A Nanobody Against the C-Terminal Domain of a Tfx DNA-Binding Protein

Our target today is the C-terminal domain of the DNA-binding protein Tfx from Halobacteria, or possibly one domain of that protein.

Target sequence: MSRANVSSVEASARDNVERAKETVAFAEALSAPVRVEIPAGTDLYDAPQRVYDACDEAGVKVSQTAPDLMKTIGERAGDAVYGREVRERLLVTVAADGRIRVR

The binder is a nanobody, a single antibody domain that reaches its target mostly through three loops, CDR1, CDR2 and CDR3.

Starting nanobody: QVQLQESGGGLVQAGGSLRLSCAASGTDSSIYIAGWYRQAPGKERELVAGIDSDGTTRYADSVKSRFTISRDNAKNTVYLQMNSLKPEDTAVYYCAAVFQSDLYRTYWGQGTQVTVSS

Backbone model:
């Protein structure tokens, strides 16, 4: 097997793993009982309350604490954060077991 | 009130084809994201195919290249073309959709049985 063939196989495998992760994330987002929008311009420190309010309304308990949730949301906003501002709209989904995803 | 109605399921021999339809009624809103899930007896419900807000399609590995998801926005309808069906494709198939006017809620159809005989 040439070096070019090995490199092509490795690149294809990496792409397949990424597609699988995206497919799982999509499936969980589509089936999640709670979906909440965090608009661009939102103060990052206020973002967890939006999630908790939506979950309370739906009767779903969040598995993460407020600090952990803020960390998760903030990591999504990291490159675009000036001070505490979420620079891009985020869509937060909460599964029935309380697991959080940001997309 | 929004309703999703699946149709097109049934009994088919291995190697055959079926086309599932999922028609939305009770809303003027366009679909934001949609997908088809299936659940076989004793198994967890799994995503079979999805169509994202930008039109990107996604497929479970087990159906890739055999199934095609599409939508007709004018009819608010989502389709699943299933080709080269195998006995392991036997399941209840469920349509799921989220609408632009109500991003908080996922709507589900009641399911349609697909049975593939060997």
């Amino acid at each position: 097997m040439s070096r070019a063939n090995v490199s092509s196989v490795e690149a294809s495998a990496r792409d397949n793993v990424e597609r699988a992760k995206e497919t799982v994330a999509f499936a969980e987002a589509l089936s999640a009982p709670v979906r909440v929008e965090i608009p661009a311009g939102t103060d990052l420190y206020d973002a967890p309350q939006r999630v908790y309010d939506a979950c309370d309304e739906a009767g779903v308990k969040v598995s993460q604490t407020a600090p952990d949730l803020m960390k998760t949301i903030g990591e999504r906003a990291g490159d675009a954060v000036y001070g505490r501002e979420v620079r891009e709209r985020l869509l937060v989904t909460v599964a029935a077991d309380g697991r959080i995803r940001v997309r | 009130q929004v309703q999703l109605q699946e149709s097109g399921g049934g009994l088919v021999q291995a190697g055959g084809s079926l086309r599932l339809s999922c028609a939305a009624s009770g809303t003027d809103s366009s679909i934001y994201i949609a997908g088809w899930y299936r659940q076989a007896p004793g198994k967890e419900r799994e995503l079979v195919a999805g169509i994202d807000s930008d039109g990107t399609t996604r497929y479970a590995d087990s159906v890739k290249s055999r199934f095609t998801i599409s939508r007709d926005n004018a009819k608010n309808t989502v389709y699943l073309q299933m080709n080269s069906l195998k006995p392991e494709d036997t399941a209840v198939y469920y349509c799921a959709a989220v609408f632009q006017s109500d991003l908080y809620r996922t709507y589900w159809g009641q399911g349609t049985q697909v049975t593939v005989s060997s």

Residues in both chains are numbered straight along the sequence shown, not by an antibody scheme. Nobody has measured binding here; the structures and the outcomes alike are computed.

The site is mostly a helical face. Target Phe26, Ala27, Leu30 and Ser31 give it a greasy center, with Glu22 and Arg19 nearby. Strand residues Arg35, Glu37, Leu91 and Arg103, plus Arg89 in a loop, add charge around it. At the start, binder Ile33, Tyr37 and Leu47 cover the greasy center, Asp52 and Arg58 form salt bridges, and Thr106 hydrogen-bonds near Leu30.

Each step tries one or two mutations on the best design so far. A change that ranks higher is kept; any other is dropped. Try to guess each outcome before I give it.

1. The first mutation is Asp52 to Glu, in CDR2. Asp52 lies against target Phe26 and forms a salt bridge with target Arg103. Swap in Glu52 and the binder ends up, by prediction, a weaker binder. The model gives no trustworthy placement for the new side chain. Glutamate keeps the charge but is longer, so the likely problem is fit. The starting design stands.

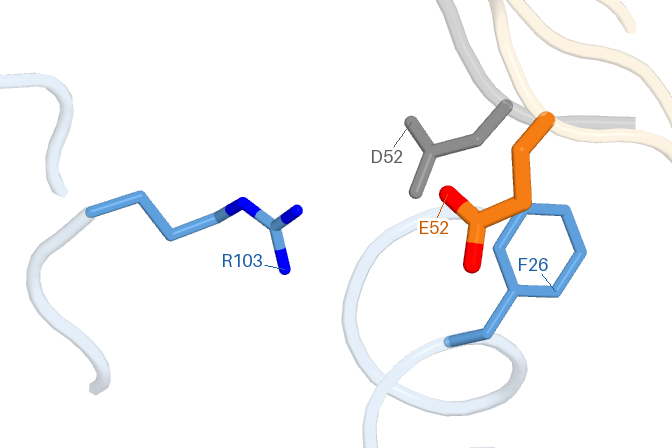
Close-up of Asp52 to Glu, old side chain gray and new one orange, with target residues Phe26 and Arg103 in blue. Only one of the repeated predictions is pictured each time, with dashes for its possible hydrogen bonds; the text follows the consensus of the predictions, so the two can differ.

2. Next is Ala34 to Ile, in CDR1. Ala34 is small and only grazes target Phe26 and Leu30. Introducing Ile34 into the binder lowers its predicted affinity for the target. Its contacts can't be read with confidence. Isoleucine is greasy enough for this neighborhood, so its extra bulk is the likelier fault. Ala34 stays.

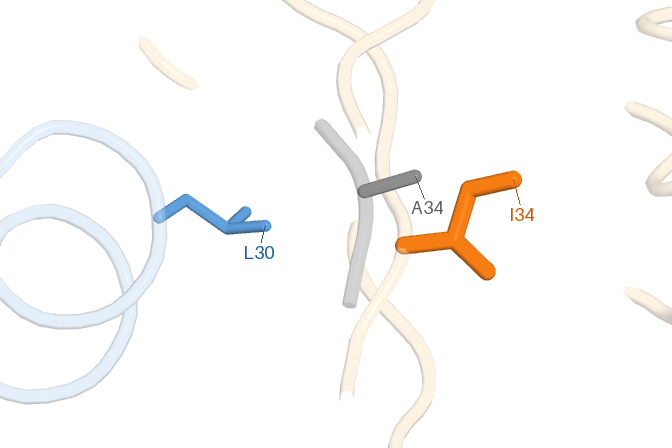
Close-up of Ala34 to Ile, with target residue Leu30 drawn.

3. Step three pairs Asp52 to Glu with Ala97 to Ser, in CDR3. Asp52 has the contacts we just saw, to target Phe26 and Arg103; Ala97 makes slight contact with target Leu30. Introduced into the binder together, they give a predicted affinity that is compromised. Neither new residue is placed reliably. The longer Glu52 already ranked worse alone, so the pair tells us little about Ser97. Both are dropped.

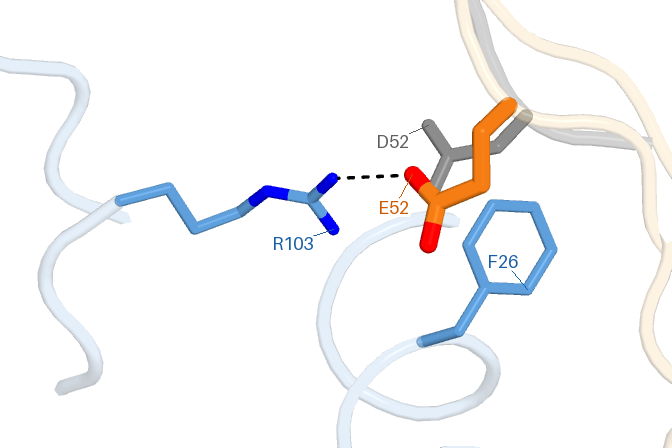
Close-up of Asp52 to Glu, with target residues Phe26 and Arg103 drawn.

4. Now Arg58 to Pro, in CDR2, together with Val98 to Thr, in CDR3. Arg58 forms a salt bridge with target Glu22 and lies against target Thr23 and Phe26. Val98 lightly touches target Leu30 and Arg35. The prediction is that this pair renders the binder less sticky toward the target. The new contacts are unresolved. Proline has no charge to offer Glu22, which may matter, but the pair can't be split. Arg58 and Val98 remain.

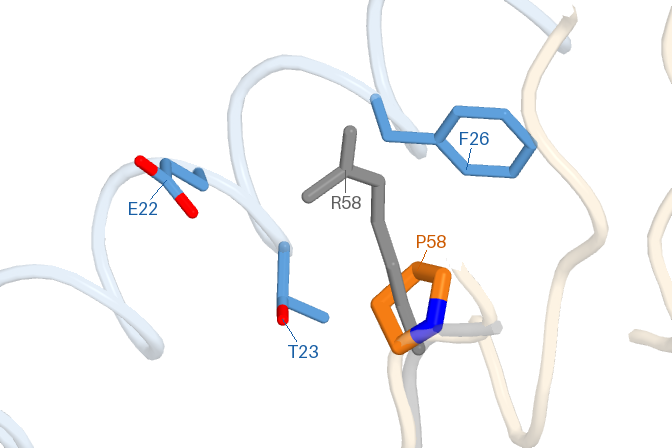
Close-up of Arg58 to Pro, laid onto the earlier design's pose, with target residues Glu22, Thr23 and Phe26 drawn.

5. Step five is Ile33 to Ala, in CDR1. Ile33 sits against target Phe26 and Leu30, in the greasy center. Swap in Ala33 and the binder is expected to end up a weaker binder. The model is unsure how the altered binder sits. Alanine is much smaller, so it probably covers less of that greasy surface. Ile33 is kept.

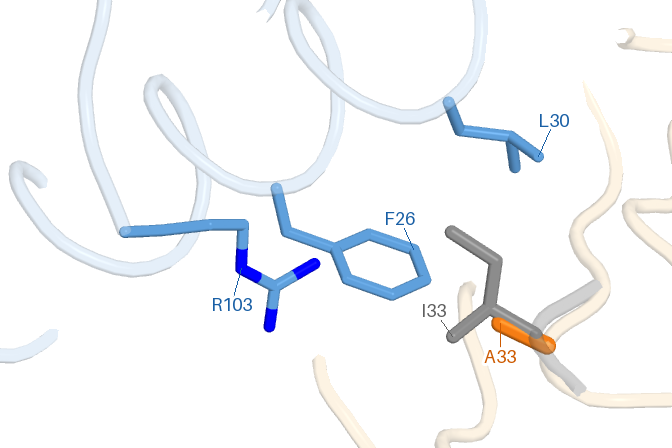
Close-up of Ile33 to Ala, laid onto the earlier design's pose, with target residues Phe26, Leu30 and Arg103 drawn.

6. Here we have Gly35 to Pro, in CDR1, and Tyr59 to Leu, in CDR2. Gly35 brushes target Leu30, and Tyr59 brushes target Thr23. Introducing the two into the binder lowers its computed affinity for the target. No dependable contacts come out of the model. Proline is far more rigid than glycine and could disturb the loop, though Leu59 may share the blame. Neither is carried forward.

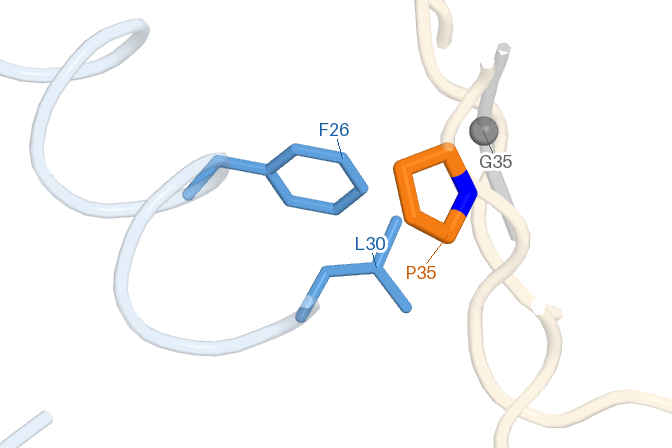
Close-up of Gly35 to Pro, laid onto the earlier design's pose, with target residues Phe26 and Leu30 drawn.

7. This step joins Asp52 to Arg, in CDR2, with Tyr104 to Phe, in CDR3. Asp52 is the salt-bridge partner of target Arg103; Tyr104 has only light contact with target Arg35 and Ala54. Introduced into the binder, the pair gives a predicted affinity that is compromised. The new arrangement is uncertain. Arg52 would bring positive charge toward a positive Arg103, a plausible cause, but Phe104 is not tested separately. The design is unchanged.

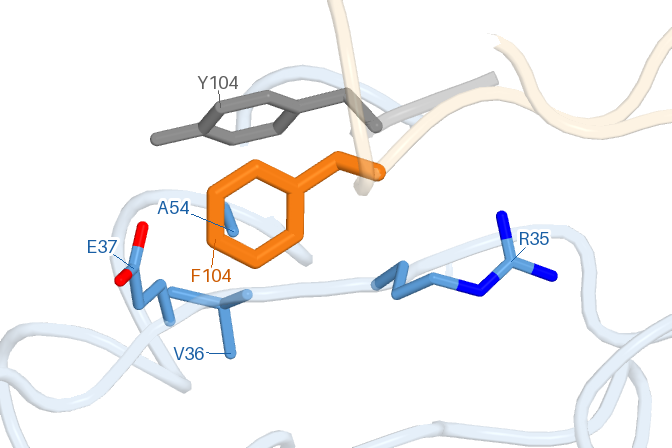
Close-up of Tyr104 to Phe, laid onto the earlier design's pose, with target residues Arg35, Val36, Glu37 and Ala54 drawn.

8. Next comes Gly50 to Leu, in CDR2. Gly50 has no side chain and just touches target Phe26. In the model's estimate, Leu50 renders the binder less sticky toward the target. Where the leucine goes is not settled. It suits Phe26 chemically, so crowding is the better guess. Gly50 stays.

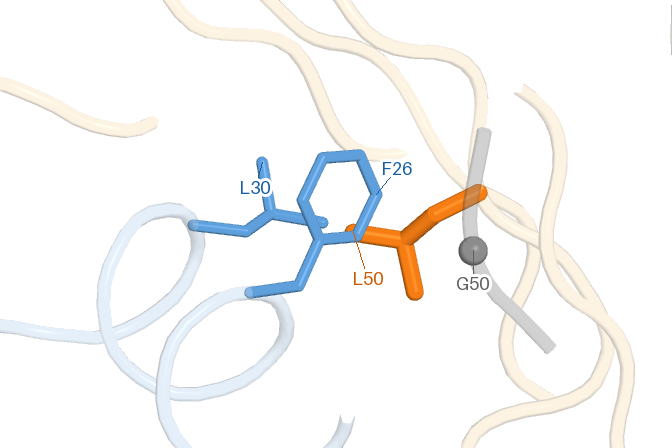
Close-up of Gly50 to Leu, with target residues Phe26 and Leu30 drawn.

9. Step nine is Tyr32 to Pro, in CDR1. Tyr32 rests against target Leu91. Swap in Pro32 and the binder is predicted to end up a weaker binder. The replacement's contacts are too uncertain to describe. Proline lacks the broad aromatic ring that covered Leu91, which probably costs contact. Tyr32 is retained.

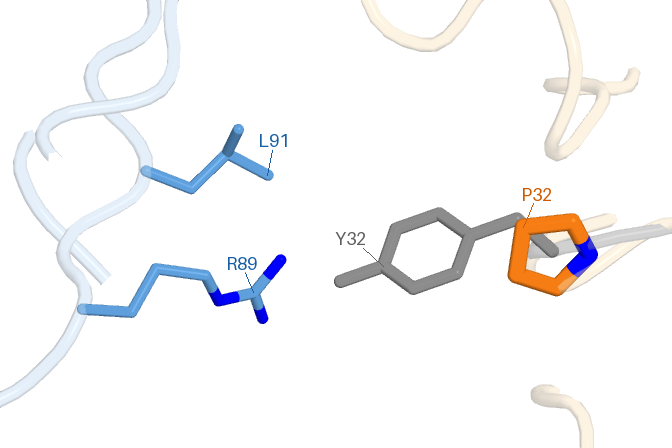
Close-up of Tyr32 to Pro, laid onto the earlier design's pose, with target residues Arg89 and Leu91 drawn.

10. Now Thr106 to Arg, in CDR3. Thr106 is busy: its side chain hydrogen-bonds to the backbone of target Leu30, it lies against Leu30, and it hydrogen-bonds to target Arg35. Introducing Arg106 into the binder lowers its predicted affinity for the target. The model doesn't commit to a new set of contacts. Arginine is much larger and puts positive charge near positive Arg35, a likely double cost. Thr106 holds its place.

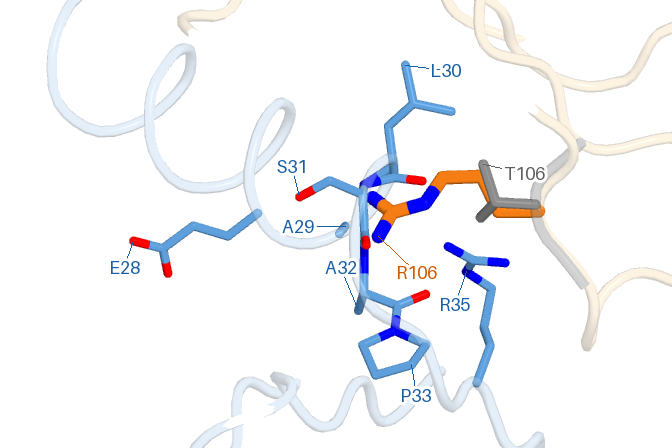
Close-up of Thr106 to Arg, laid onto the earlier design's pose, with target residues Glu28, Ala29, Leu30, Ser31, Ala32, Pro33 and Arg35 drawn.

11. Next, Leu103 to Pro, in CDR3. Leu103 makes slight contacts with target Arg35, Glu37 and Arg89. Introduced into the binder, Pro103 gives an expected affinity that is compromised. Its position is not reliably modelled. Proline restricts the backbone, so it may alter the shape of the loop. The starting design is still the one to beat.

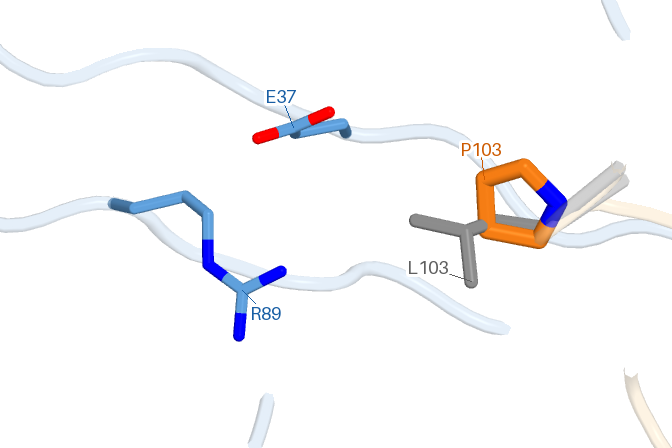
Close-up of Leu103 to Pro, laid onto the earlier design's pose, with target residues Glu37 and Arg89 drawn.

12. Two CDR3 mutations go in together: Gln100 to Asn and Tyr104 to Ser. Gln100 has no steady contact with the target, while Tyr104 lightly touches target Arg35 and Ala54. Together, the model predicts, they render the binder stickier toward the target. Asn100 now hydrogen-bonds to target Arg89 through both its backbone and its side chain; Ser104 lightly touches Arg35 and Glu37. The new polar contacts at Asn100 may help, but the two were never separated. Both are carried forward.

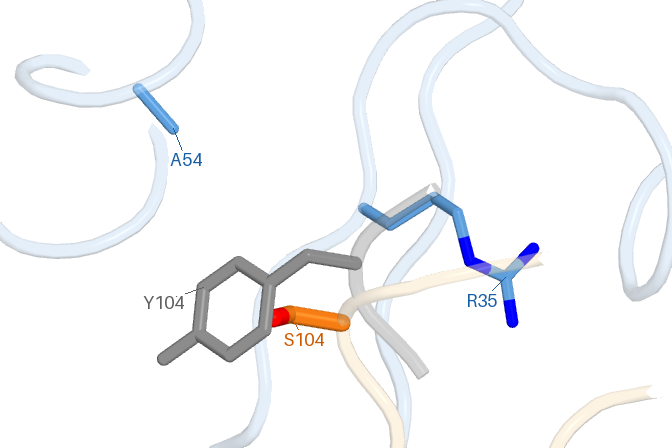
Close-up of Tyr104 to Ser, with target residues Arg35 and Ala54 drawn.

13. On that new design comes Val98 to Ile, in CDR3. Val98 still has only light contact with target Leu30 and Arg35. Swap in Ile98 and the binder ends up, by prediction, a far weaker binder. The new side chain has no reliable placement. Isoleucine is just slightly larger and equally greasy, so the contacts don't explain so large a drop. Val98 stays.

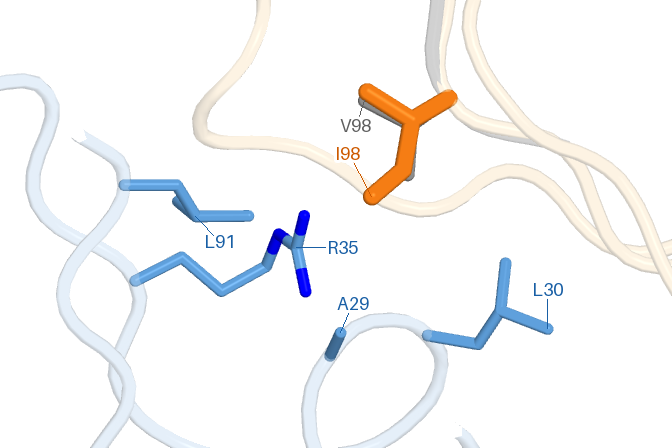
Close-up of Val98 to Ile, laid onto the earlier design's pose, with target residues Ala29, Leu30, Arg35 and Leu91 drawn.

14. Val98 to Ile returns, now with Asp102 to Asn, also in CDR3. Val98 touches target Leu30 and Arg35 lightly; Asp102 sits near target Glu37, negative beside negative. Introducing both into the binder sharply lowers its predicted affinity for the target. The model leaves the new contacts open. Asparagine removes the like charge, yet any relief doesn't rescue the pair. Neither is kept.

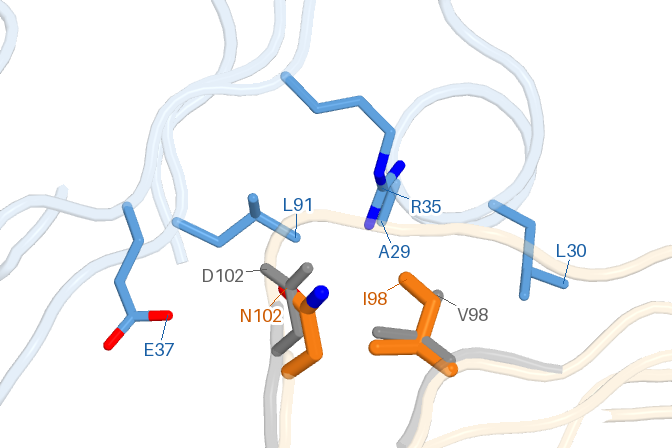
Close-up of Val98 to Ile and Asp102 to Asn, laid onto the earlier design's pose, with target residues Ala29, Leu30, Arg35, Glu37 and Leu91 drawn.

15. Back in CDR1, we try Gly35 to Ser. Gly35 makes only slight contact with target Leu30. Introduced into the binder, Ser35 gives a predicted affinity that is badly compromised. No firm contacts can be assigned to it. Even a small polar side chain may be too much where glycine has none. Gly35 remains.

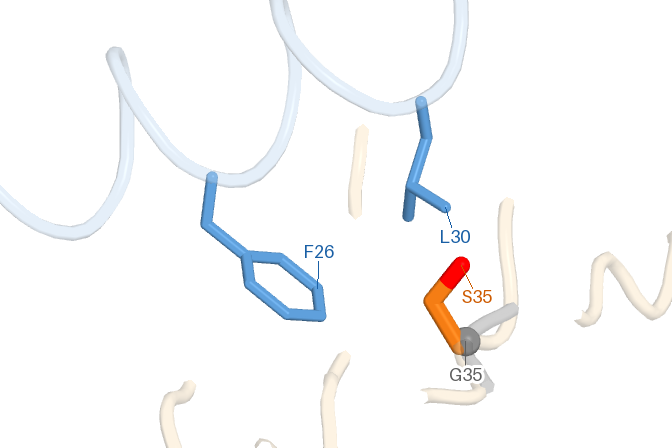
Close-up of Gly35 to Ser, with target residues Phe26 and Leu30 drawn.

16. Step sixteen is Ile51 to Tyr, in CDR2. Ile51 lightly touches target Phe26. This time the model expects Tyr51 to render the binder stickier toward the target. Yet Tyr51 also touches Phe26 only lightly, so the listed contacts don't explain the gain. Tyr51 joins Asn100 and Ser104 in the best design so far.

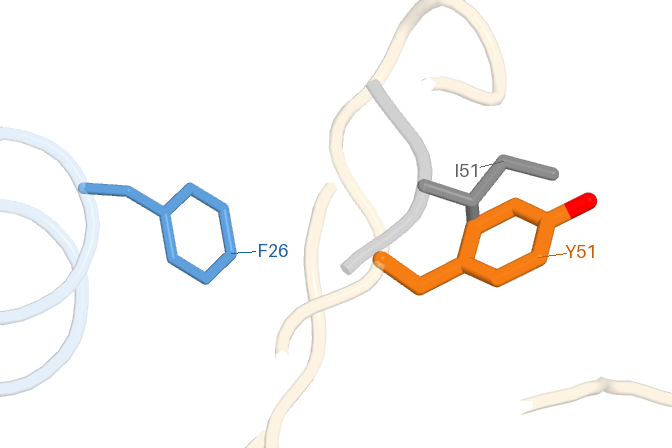
Close-up of Ile51 to Tyr, with target residue Phe26 drawn.

17. Now Arg58 to Tyr, in CDR2, with Val98 to Tyr, in CDR3. Arg58 holds its salt bridge to target Glu22 and lies against Glu22 and Phe26; Val98 lightly meets target Leu30 and Arg35. Swap in both tyrosines and the binder is predicted to end up a much weaker binder. Neither ring is placed with confidence. Tyr58 can't replace the positive charge facing Glu22, a possible cause, but Tyr98 is a large change too. Both are dropped.

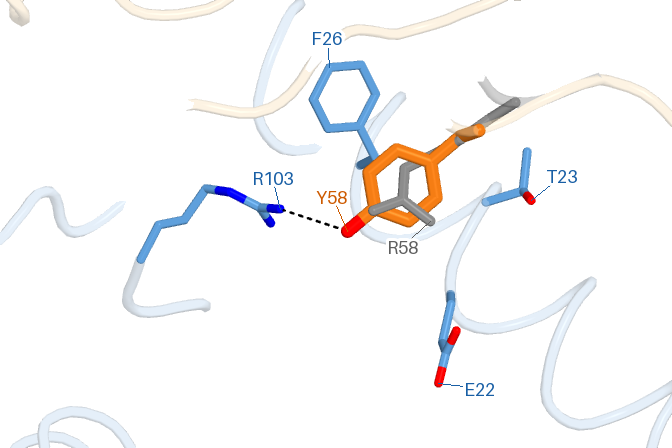
Close-up of Arg58 to Tyr, with target residues Glu22, Thr23, Phe26 and Arg103 drawn.

18. Finally, Val98 to Ile once more, this time in a binder that carries Tyr51. Val98 again has only light contact with target Leu30 and Arg35. Introducing Ile98 into the binder now raises its predicted affinity for the target. Ile98 lies firmly against Leu30, and its extra bulk may help there. In exchange, binder Ala96 loses its packing on Leu30, and Leu103 loses a backbone hydrogen bond to Arg35. The same mutation ranked far worse before Tyr51 was present, and the contacts don't show why the background matters. Ile98 is kept.

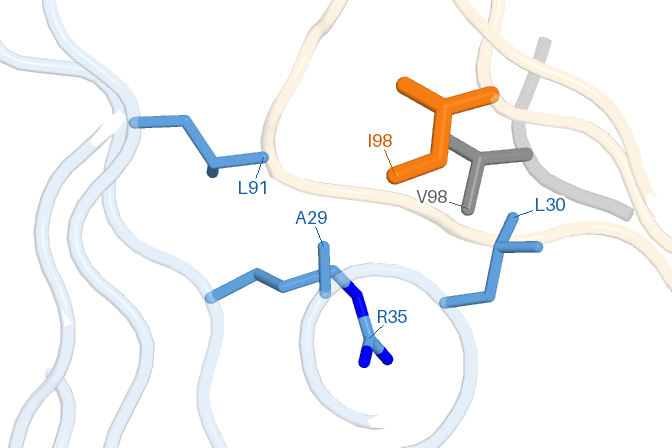
Close-up of Val98 to Ile, with target residues Ala29, Leu30, Arg35 and Leu91 drawn.

The best design overall therefore carries Tyr51, Ile98, Asn100 and Ser104. It is predicted to bind far better than the starting nanobody, and its modelled interface is confident.

Final nanobody: QVQLQESGGGLVQAGGSLRLSCAASGTDSSIYIAGWYRQAPGKERELVAGYDSDGTTRYADSVKSRFTISRDNAKNTVYLQMNSLKPEDTAVYYCAAIFNSDLSRTYWGQGTQVTVSS

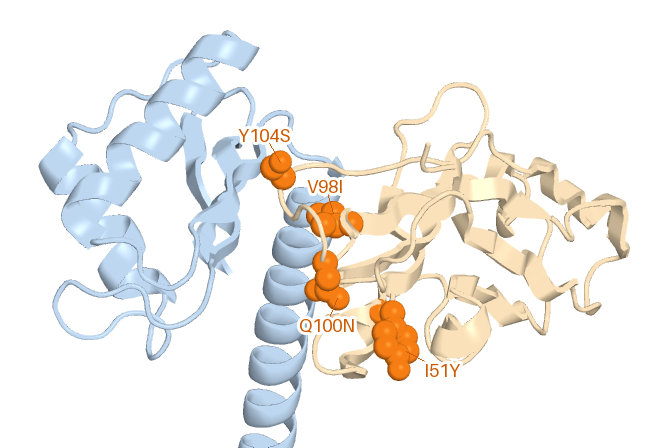
The whole final complex, target pale blue and binder pale orange, with the side chains that differ from the start as orange spheres.

So what does this target want from a binder? The predictions favor a greasy core over target Phe26, Ala27 and Leu30. Binder Ile33 supplies part of it, and trimming it to alanine ranks worse. Tyr37 and Leu47 also cover this patch, though neither was varied.

Around that core, charge should be matched. Aspartate at position 52 suits target Arg103: the longer glutamate ranks worse alone, and arginine ranks worse in a pair. Arginine at 58 suits target Glu22, but both replacements came with changes at 98, so that lesson is tentative.

In CDR3, the predictions favor the small, polar Thr106 near Leu30 and Arg35, and a leucine rather than a proline at 103. Asn100 reaches Arg89 with hydrogen bonds, though its gain arrived together with Ser104. Isoleucine at 98 is favored only with Tyr51 present, so it is worth retesting when the background changes.

Finally, leave the tight places small. Bulk at Ala34 or Gly50 ranks worse, as does even serine at Gly35. Avoid proline at 32, where an aromatic ring covers Leu91. A greasy target patch does not mean that every nearby position has room for a larger greasy side chain.